Target, a MerR family transcriptional regulator from Eubacteriales (possibly one domain of it): MYKIGQFSILCRTPIKTLRYYDEINLLKPEKVDECTNYRLYTTNQLIQIHYINSLRQIGFSIKDIKSIMSGHDVGLILNSKKSELQKELIEINNKLSKLNFILDEKEEKVLMEYQAVIKNTPECIVYSKKMILPNGSSP
Binder, the starting nanobody: QVQLVESGGALVQPGGSLRLSCAASGFTDGIILMRWYRQAPGKEREWVAGMNVNTGETSYEDSVKGRFTISRDDARNTVYLQMNSLKPEDTAVYYCNVFARKNYWGQGTQVTVSS

The two are predicted to dock like this:
């Protein structure tokens, strides 16, 4: 068994977070010594805290994680989070599309100004510029 | 290796009681959750009850609250579902689920509640 300090290092979770998880009944120590109040954790509980930490990394709230860990059906909670993340991905893609349109419009405007300069330039310079298209055919 | 064996499914009359068992074997000490699901003919599998093996906290689907009780024998890695006041709507194949590093499923046991 591990005291809370050793367990904290092994699972890379702050001691105060482990105490909080005990207080909210999310992860309880295997044993609490009644005389010393030492919290004692097992190697098996590393699997439980790693699962909790992975859910935190995905972006679940503590409330959601408590529901998941209560033995409830996780399908609705997990699918709801998946849908939330998919919606965020669509929003990010929409932002990128708007930015790409601005970038393409800026390049088009630069190209139109360049073409205007060419029209006002002597014909011999036109030969040297015919090989300098700012945007190739390749995106 | 890992096996889940459900037992206790039977034919019972409405208002009757039944106790299901799920024996878990081949697990190393890594079980997080133990749950019961059921699947009625022509329906999707639905969650019934669950238990956290660390905290002992239990949860139930609304239609079974007060009628069904999930419990565990810690020494035997066995989970039970005590089903009281059974209704025809409880007719289904009942599946044991264990979550450790992944979900493990039993083969199911048939419960039939008929008048």
């Amino acid at each position: 068994m591990y005291k809370i300090g050793q367990f904290s290092i092994l699972c890379r979770t702050p001691i105060k977070t482990l105490r909080y998880y005990d207080e909210i009944n999310l992860l309880k120590p295997e044993k609490v010594d009644e005389c010393t109040n030492y919290r004692l954790y097992t190697t098996n509980q590393l699997i439980q805290i790693h699962y909790i930490n992975s859910l935190r990394q995905i972006g679940f709230s503590i409330k959601d994680i408590k529901s998941i860990m209560s033995g409830h059906d996780v399908g609705l909670i997990l699918n709801s989070k998946k849908s939330e993340l998919q919606k965020e991905l669509i929003e990010i893609n929409n932002k990128l599309s708007k930015l790409n349109f601005i970038l393409d419009e800026k390049e088009e405007k630069v190209l139109m100004e360049y073409q205007a300069v060419i029209k006002n330039t002597p014909e011999c310079i036109v030969y040297s510029k015919k090989m300098i298209l700012p945007n190739g055919s390749s995106p | 290796q890992v096996q889940l064996v459900e037992s206790g499914g039977a034919l019972v009359q409405p208002g009757g009681s039944l106790r299901l068992s799920c024996a878990a074997s081949g697990f190393t000490d890594g079980i997080i959750l133990m749950r019961w699901y059921r699947q009625a003919p022509g329906k999707e599998r639905e969650w019934v009850a669950g238990m956290n093996v660390n905290t002992g906290e239990t949860s139930y689907e609304d239609s079974v609250k007060g009628r069904f009780t999930i419990s565990r024998d810690d020494a035997r890695n066995t989970v039970y579902l005590q089903m009281n006041s059974l209704k025809p709507e409880d007719t289904a194949v009942y599946y044991c689920n264990v979550f450790a590093r992944k979900n493990y499923w039993g083969q199911g046991t048939q419960v039939t509640v008929s008048s």

Every structure and every effect on binding described here is computed from models, and none has been tested at the bench. Residues are numbered sequentially along each chain.

### Step 1: I31V + S59N + F99A

Q: The baseline is the starting nanobody. I31 sits in CDR1, S59 at the end of CDR2 and F99 in CDR3. Valine trims the first, asparagine lengthens the second, and alanine removes the ring of the third. Does the trio improve the design?

A: No, the variant is inferior by the score, and the baseline stays as it is. F99 packs against the target's Y51, while A99 has no lasting contact with the target. The middle substitution keeps its footing: the S59 side chain hydrogen-bonds to the backbone of target S70 and H72, and N59 still reaches the S70 backbone while bonding to and packing on H72. V31, like I31, only grazes the target. Alanine is probably too short to replace the lost ring contact, though the three changes are not separated here.

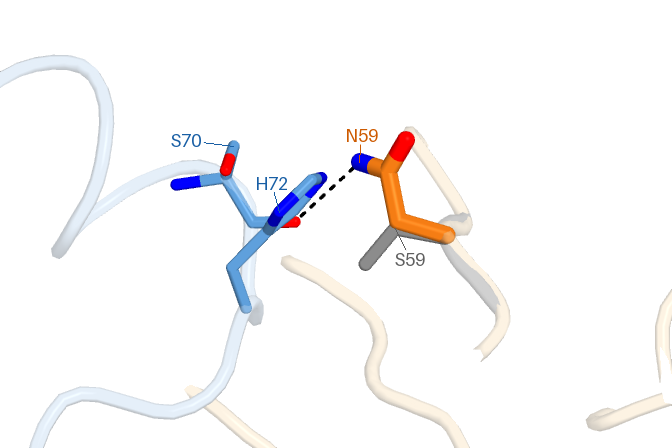
Close-up of S59N, with the old side chain in gray, the new one in orange and target residues S70 and H72 in blue. Here and below, any dashes link polar atoms that lie close in one sampled model; the discussion ignores those that don't recur across predictions.

### Step 2: D29S + N52W + E57Q

Q: The starting nanobody is still the baseline. D29 in CDR1 loses its charge to serine, N52 in CDR2 becomes a large tryptophan, and E57 in CDR2 becomes its neutral counterpart, glutamine. How does this combination fare?

A: It is far inferior by the score, so nothing carries forward. In the baseline, D29 packs on target N44, the N52 side chain hydrogen-bonds to the backbone of M69, and E57 packs on S70. The variant has no reliable predicted placement on the target, so its new contacts cannot be read. Tryptophan is much bulkier than asparagine and may not fit in its place, but the step cannot say which substitution does the damage.

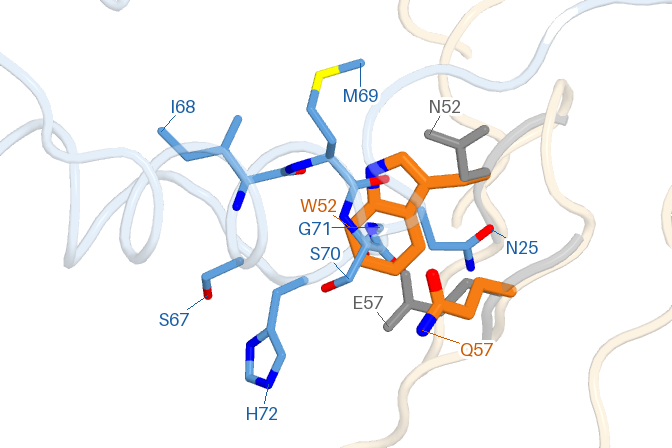
Close-up of N52W and E57Q, the variant laid onto the earlier pose, with target residues N25, S67, I68, M69, S70, G71 and H72.

### Step 3: L33A + R35L + S59G

Q: Against the same baseline, two CDR1 residues and one CDR2 residue change together. L33 shrinks to alanine, R35 swaps its charge for a greasy leucine, and S59 loses its side chain altogether. What is the result?

A: The variant is far inferior by the score, and the baseline holds. L33 normally packs on target M69 and G71, R35 packs on G71, and S59 uses its side chain to hydrogen-bond to the backbone of S70 and H72. The model no longer settles on a position for the binder, so what replaces these contacts is unknown. One part is plain chemistry: glycine has no side chain with which to make the bonds of S59. How much that contributes is not isolated.

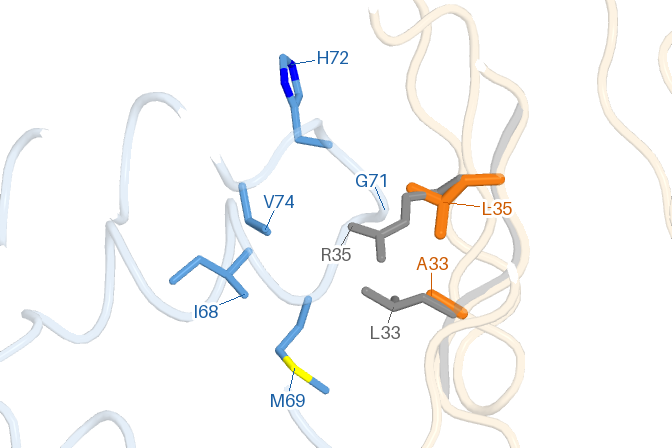
Close-up of L33A and R35L, the variant laid onto the earlier pose, with target residues I68, M69, G71, H72 and V74.

### Step 4: G30K + L33W

Q: The baseline is unchanged. G30, a CDR1 residue with no side chain, receives a long, positively charged lysine, and nearby L33 becomes tryptophan. Can the loop accommodate both?

A: Apparently not, since the pair is far inferior by the score and is dropped. G30 makes a hydrogen bond to target N44 through its own backbone, and L33 packs on M69 and G71. With both substitutions in place, the predicted binding position is lost. Each adds considerable bulk, which may crowd a closely fitted loop, but the two effects remain entangled.

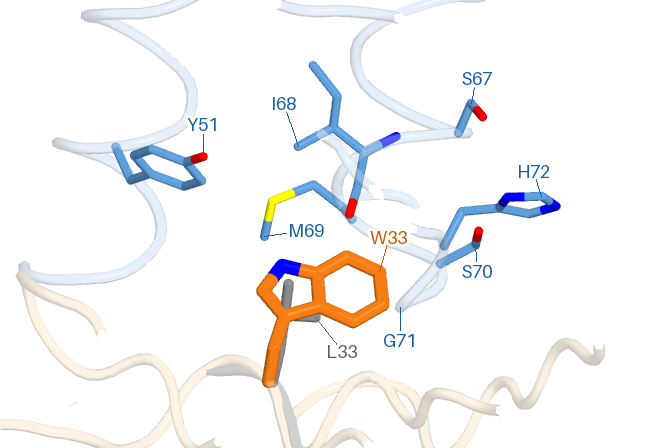
Close-up of L33W, the variant laid onto the earlier pose, with target residues Y51, S67, I68, M69, S70, G71 and H72.

### Step 5: G30D + L33T + N54Y

Q: Still working from the starting nanobody, this step places a negative charge at G30, a small polar threonine at L33, and a large aromatic tyrosine at N54 in CDR2. Is that mixture tolerated?

A: It is far inferior by the score, leaving the baseline in place. N54 hydrogen-bonds through its side chain to the backbone of target K28 and packs on Q48. G30 contributes its backbone bond to N44, and L33 its packing on M69 and G71. None of these can be traced in the variant, whose placement is uncertain. Tyrosine is far larger than asparagine and may not suit the same space, though blame cannot be assigned among the three.

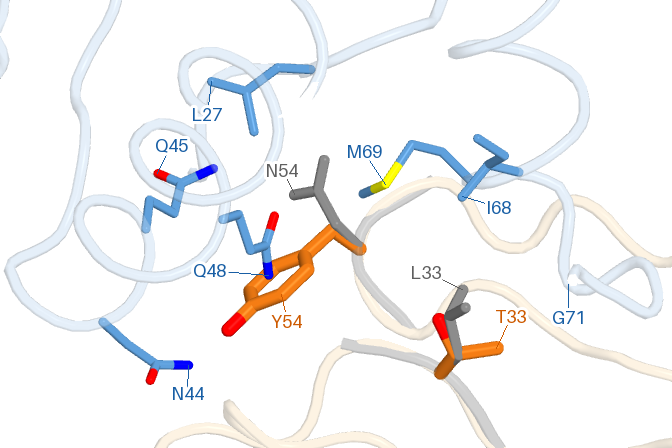
Close-up of N54Y and L33T, the variant laid onto the earlier pose, with target residues L27, N44, Q45, Q48, I68, M69 and G71.

### Step 6: N52M + E57Y

Q: Two CDR2 positions change on the same baseline. N52 gives up its polar amide for methionine's flexible hydrophobic chain, and E57 exchanges its negative charge for tyrosine. Does more hydrophobic surface help?

A: Not in this pairing, which is far inferior by the score and is not kept. The baseline has the N52 side chain hydrogen-bonded to the backbone of M69 and E57 packed on S70. The variant yields no trustworthy pose. Methionine cannot make the side-chain hydrogen bond that asparagine makes, a likely cost, but E57Y changes at the same time and may matter as much.

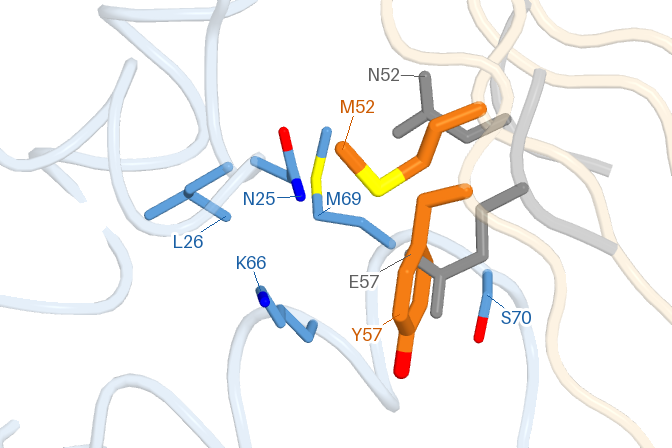
Close-up of N52M and E57Y, with target residues N25, L26, K66, M69 and S70.

### Step 7: R35M

Q: A single substitution now tests one site. R35, near the end of CDR1, becomes methionine, which is also long and flexible but has no charge. Is length alone enough?

A: Evidently not: R35M is far inferior by the score, and the baseline retains its arginine. R35 packs on target G71. After the substitution the model loses confidence in where the binder sits, so no replacement contact can be described. Because nothing else changes, the predicted loss belongs to this position. A plausible reason is that a purely hydrophobic chain is a poor substitute for a polar one here.

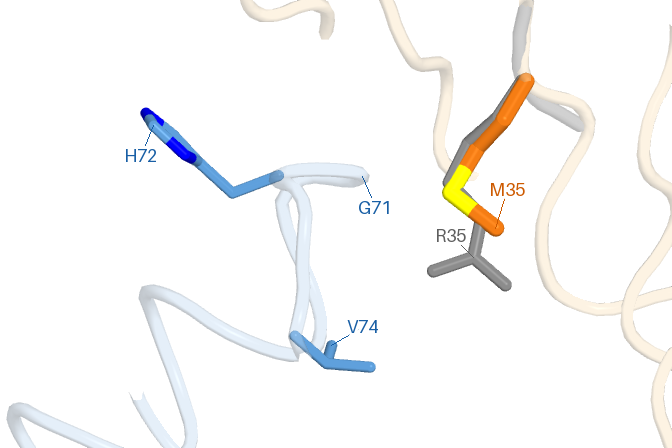
Close-up of R35M, the variant laid onto the earlier pose, with target residues G71, H72 and V74.

### Step 8: R35L + N52L

Q: The baseline is still the starting nanobody. Leucine replaces both R35 in CDR1 and N52 in CDR2, turning two polar positions hydrophobic. How does the pair compare?

A: It is far inferior by the score and goes no further. R35 packs on target G71, and the N52 side chain hydrogen-bonds to the backbone of M69. Neither contact can be followed into the variant, which has no dependable placement. Leucine removes the polar groups at both sites, and that is the likeliest common problem, although the pair does not show how the loss divides.

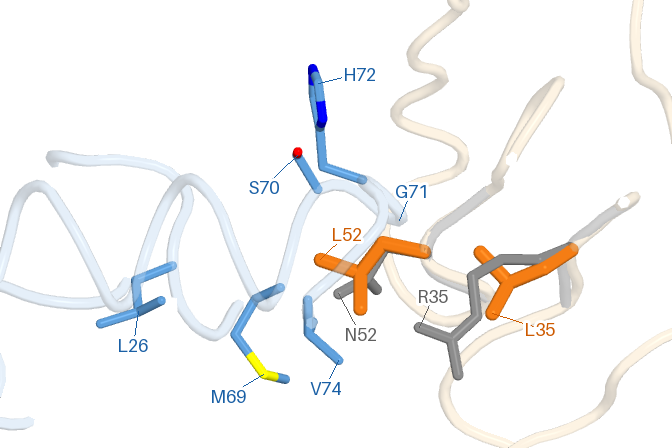
Close-up of R35L and N52L, the variant laid onto the earlier pose, with target residues L26, M69, S70, G71, H72 and V74.

### Step 9: F99L

Q: Step 1 emptied position 99 in CDR3 alongside two other changes. Here F99 alone becomes leucine, which loses the aromatic ring but remains hydrophobic. What does the smaller side chain do?

A: F99L is superior by the score and becomes the new baseline. L99 still packs on target Y51, as F99 did, and the backbone of I32 in CDR1 gains a hydrogen bond to Q48. Leucine seems large enough to keep the hydrophobic contact, whereas the alanine of step 1 has no steady contact at all. An aromatic ring is therefore not essential at this position in the model.

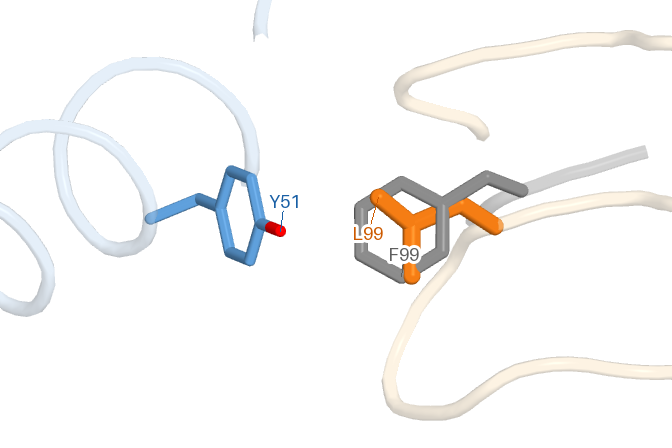
Close-up of F99L, with target residue Y51.

### Step 10: I31L + R35T

Q: The baseline now carries L99. In CDR1, I31 becomes its isomer leucine, and R35 becomes threonine, which is short and uncharged but still polar. Does the altered loop do better?

A: The pair is inferior by the score, and the L99 baseline stands. L31 gains a backbone hydrogen bond to target Q48, where I31 has only marginal contact. T35, however, loses the packing that R35 makes on G71, and L33 also lets go of G71. Elsewhere N52 gains packing on M69, while S59 gains a bond to S70 and gives up its bond to the H72 backbone. The weakened contact with G71 may outweigh the gains, but neither substitution is tested alone.

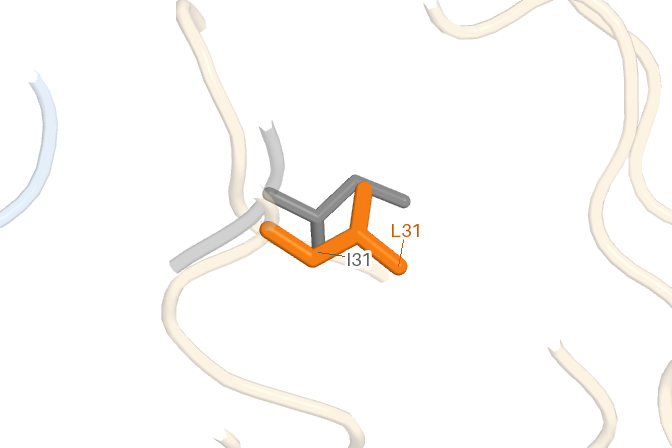
Close-up of I31L, with no target residue close enough to be drawn.

### Step 11: I32Y + M51T + R101I

Q: From the L99 baseline, I32 in CDR1 becomes a tyrosine, M51 in CDR2 a smaller polar threonine, and R101 in CDR3 an uncharged isoleucine. Does the target accept this exchange?

A: No, the variant is far inferior by the score and is set aside. I32 is the busiest of the three, packing on target I47, Q48, Y51 and M69 and adding a backbone hydrogen bond to Q48. M51 and R101 have only fringe contacts, with G71 and I47 respectively. No new interface can be read with confidence. Tyrosine's larger, partly polar side chain may fit poorly where isoleucine packs on several residues, but the other two changes cannot be excluded as causes.

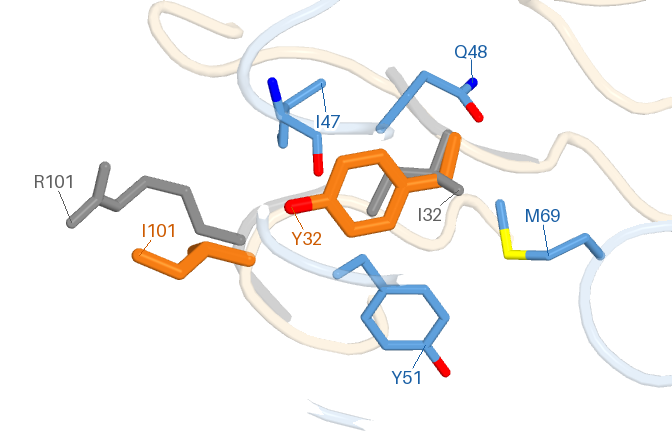
Close-up of I32Y and R101I, the variant laid onto the earlier pose, with target residues I47, Q48, Y51 and M69.

### Step 12: I32K + L33Y + S59E

Q: The same baseline receives a positive charge at I32, an aromatic ring at L33 and a negative charge at S59. What happens when three contact positions change character?

A: The result is far inferior by the score, and the baseline is untouched. I32 packs on target I47, Q48, Y51 and M69, L33 packs on M69 and G71, and the S59 side chain bonds to the backbone of S70 and H72. The modeled binding arrangement does not survive with any certainty. Placing lysine's charge against the largely hydrophobic surroundings of I32 is probably unfavorable, though its share of the loss is unknown.

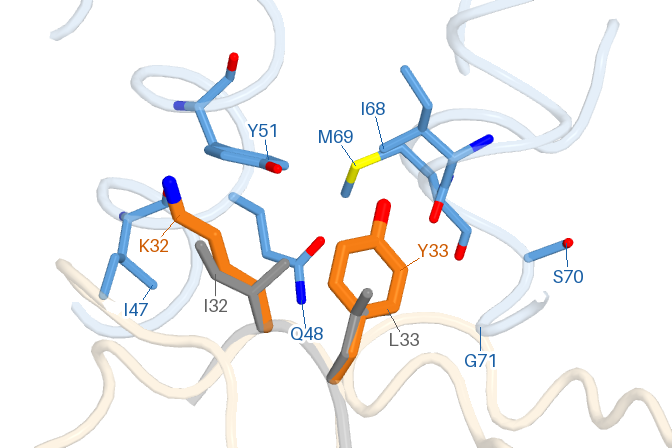
Close-up of L33Y and I32K, the variant laid onto the earlier pose, with target residues I47, Q48, Y51, I68, M69, S70 and G71.

### Step 13: L33H

Q: Position 33 is now changed by itself. The L99 baseline exchanges the hydrophobic L33 for histidine, which is polar and aromatic. Can the new side chain find partners?

A: It finds them, yet L33H is far inferior by the score, so L33 stays. L33 packs on target M69 and G71. H33 packs on M69 and S70 and hydrogen-bonds to the M69 backbone, and R35 gains side-chain bonds to the backbone of I68 and M69 plus packing on S70. In exchange, I32 loses its backbone bond to Q48 and its packing on M69, and W47 loses its bond to the G71 backbone. These contacts do not clearly explain so large a drop, and new hydrogen bonds evidently do not guarantee a better prediction.

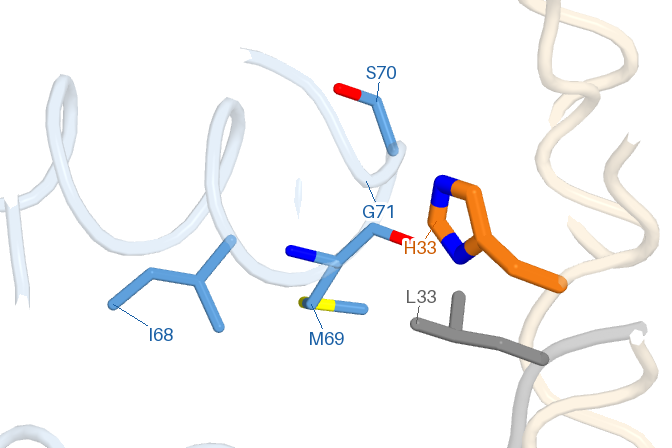
Close-up of L33H, with target residues I68, M69, S70 and G71.

### Step 14: E57D + A100M + R101M

Q: With the L99 baseline restored, E57 in CDR2 is shortened to aspartate, keeping its charge, while A100 and R101 in CDR3 both become methionine. Does a more hydrophobic CDR3 improve the design?

A: The combination is far inferior by the score and is not adopted. M101 packs on target I47, H50 and Y51, where R101 has only a light touch on I47, and D29 gains packing on N44. On the losing side, E57 packs on S70 but D57 merely brushes N25 and S70, and I32 loses its backbone bond to Q48. M100 makes little more of I47 than A100 does. The contacts do not account for the size of the loss, and the substitutions are not separated.

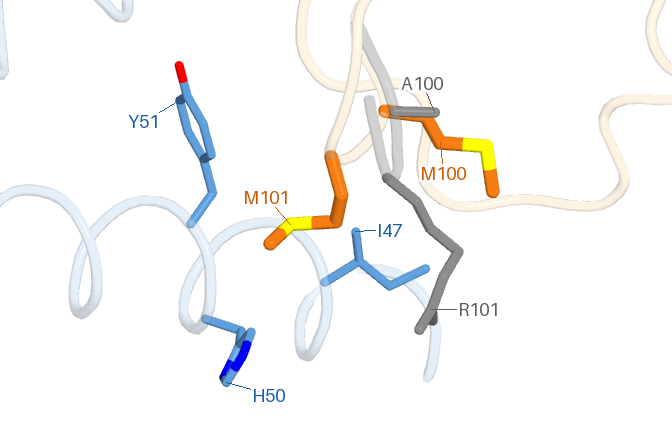
Close-up of R101M and A100M, with target residues I47, H50 and Y51.

### Step 15: G30E + N54D

Q: Two negative charges enter the L99 baseline. G30 in CDR1 gains a whole glutamate side chain, while N54 in CDR2 becomes aspartate, nearly the same size. Are they accepted?

A: They are not: the pair is far inferior by the score, and the baseline remains. G30 lies at the edge of target N44 and I47. N54 bonds through its side chain to the backbone of K28 and packs on Q48. The model gives no settled position for the variant, so the fate of these contacts is unclear. Glutamate adds bulk where glycine has none, which may be part of the trouble, but N54D could contribute too.

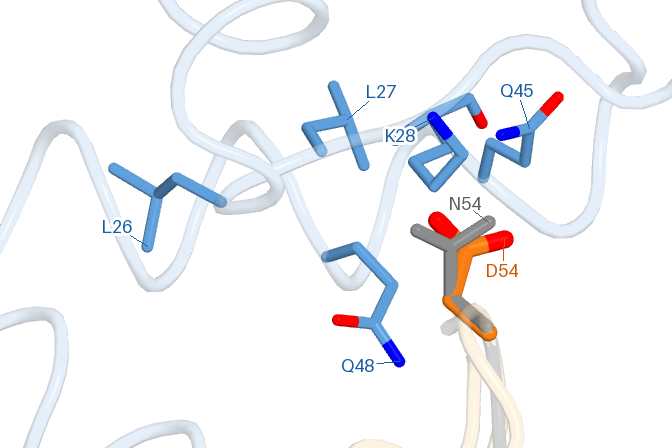
Close-up of N54D, the variant laid onto the earlier pose, with target residues L26, L27, K28, Q45 and Q48.

### Step 16: L33H + R35T

Q: Histidine returns at position 33 in the L99 baseline, this time accompanied by threonine at position 35. Does the neighbor change the outcome?

A: It does. The pair is superior by the score, and both substitutions enter the new baseline. H33 packs on target M69, S70 and G71, and T35 keeps the packing on G71 that R35 had. M51 gains a backbone-to-backbone hydrogen bond with S70, and N52 now packs on M69 and S70. The cost is the I32 backbone bond to Q48, the N52 side-chain bond to the M69 backbone, and the packing of E57 on S70. Since H33 beside R35 fares badly in step 13, the smaller, uncharged threonine is perhaps a more compatible neighbor for it.

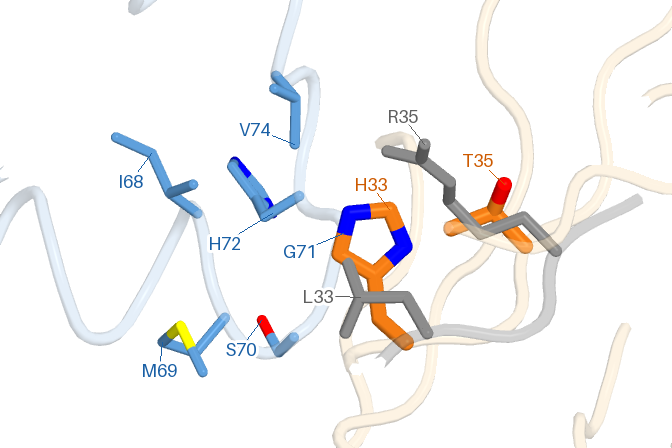
Close-up of L33H and R35T, with target residues I68, M69, S70, G71, H72 and V74.

### Step 17: G30F

Q: The baseline now holds H33, T35 and L99. G30 has so far changed only in company; here it alone becomes phenylalanine. Does a large hydrophobic group help at this edge of CDR1?

A: G30F is far inferior by the score, and glycine is retained. G30 touches target N44 and I47 only lightly, and with F30 no reliable pose remains. This single substitution ties the predicted loss to position 30. Crowding is the simplest inference, because any side chain adds bulk where glycine has none.

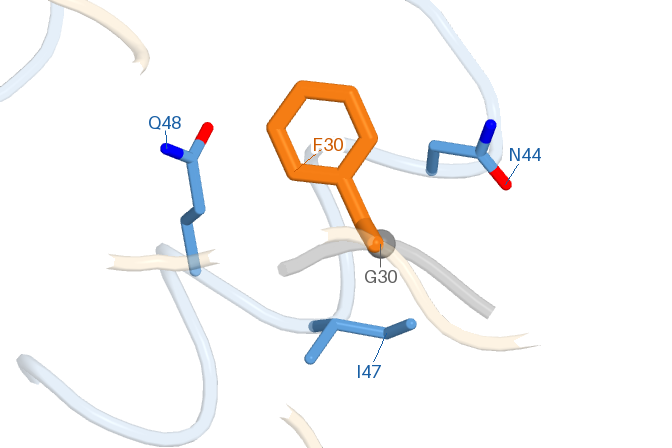
Close-up of G30F, with target residues N44, I47 and Q48.

### Step 18: I31L + M34V + E57D

Q: Three conservative substitutions are made on the H33, T35 and L99 baseline. I31 becomes leucine and M34 valine, both in CDR1, and E57 in CDR2 becomes the shorter aspartate. Do such modest changes matter?

A: They do, together: the variant is superior by the score and becomes the baseline. D57 forms a hydrogen bond to target N25, where E57 only skims N25 and S70. L31 keeps the backbone bond to Q48 that I31 already makes, and position 34 has no steady target contact before or after. The new polar bond at position 57 is a reasonable candidate for part of the gain, but the trio does not isolate it.

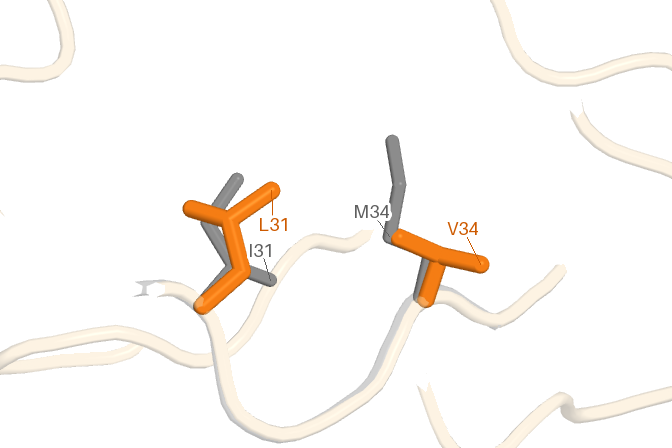
Close-up of I31L and M34V, with no target residue close enough to be drawn.

### The best design and what the target wants

The last baseline is the best design overall, far superior by the score to the starting nanobody. It carries I31L, L33H, M34V, R35T, E57D and F99L: QVQLVESGGALVQPGGSLRLSCAASGFTDGLIHVTWYRQAPGKEREWVAGMNVNTGDTSYEDSVKGRFTISRDDARNTVYLQMNSLKPEDTAVYYCNVLARKNYWGQGTQVTVSS

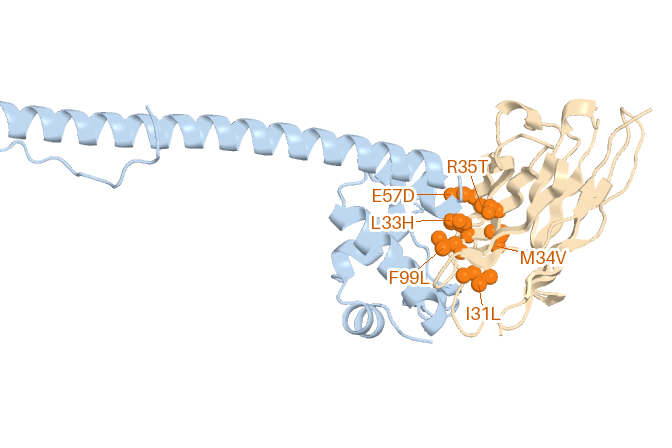
The whole final complex, with the target in pale blue, the binder in pale orange and the side chains that differ from the start as orange spheres.

Q: What does this target want from a binder?

A: The predictions favor a hydrophobic core contact, closely fitted loops and well-placed polar groups. At position 32, isoleucine packs on target I47, Q48, Y51 and M69; tyrosine and lysine both appear in far inferior combinations. At position 99, a medium-sized hydrophobic side chain suits Y51: leucine beats phenylalanine in a direct test, while alanine loses the contact.

Positions 33 and 35 should be chosen together. Histidine at 33 fails beside arginine but succeeds beside threonine, and the pair packs along M69, S70 and G71. Threonine at 35 is not good everywhere, since it also appears in an inferior pair with L33. Leucine and methionine at 35 are best avoided, the latter on the evidence of a single substitution.

Position 30 should stay glycine. Lysine, aspartate, glutamate and phenylalanine all accompany large predicted losses, and phenylalanine does so alone.

In CDR2, the predictions favor keeping asparagine at 52 and 54, near M69 and S70 and near K28, and serine at 59, near H72. Every replacement tried at these sites belongs to a losing combination, so the individual costs are uncertain. Aspartate at 57 can bond to N25 in the best design, yet it also occurs in a losing trio, so its benefit depends on context or on its companions. The same caution applies to leucine at 31. Arginine at 101 is the safer choice for now, because isoleucine and methionine there appear only in far inferior combinations.

Finally, extra contacts are not a sufficient goal. H33 beside R35 and M101 in its trio both gain contacts while the predicted result falls sharply.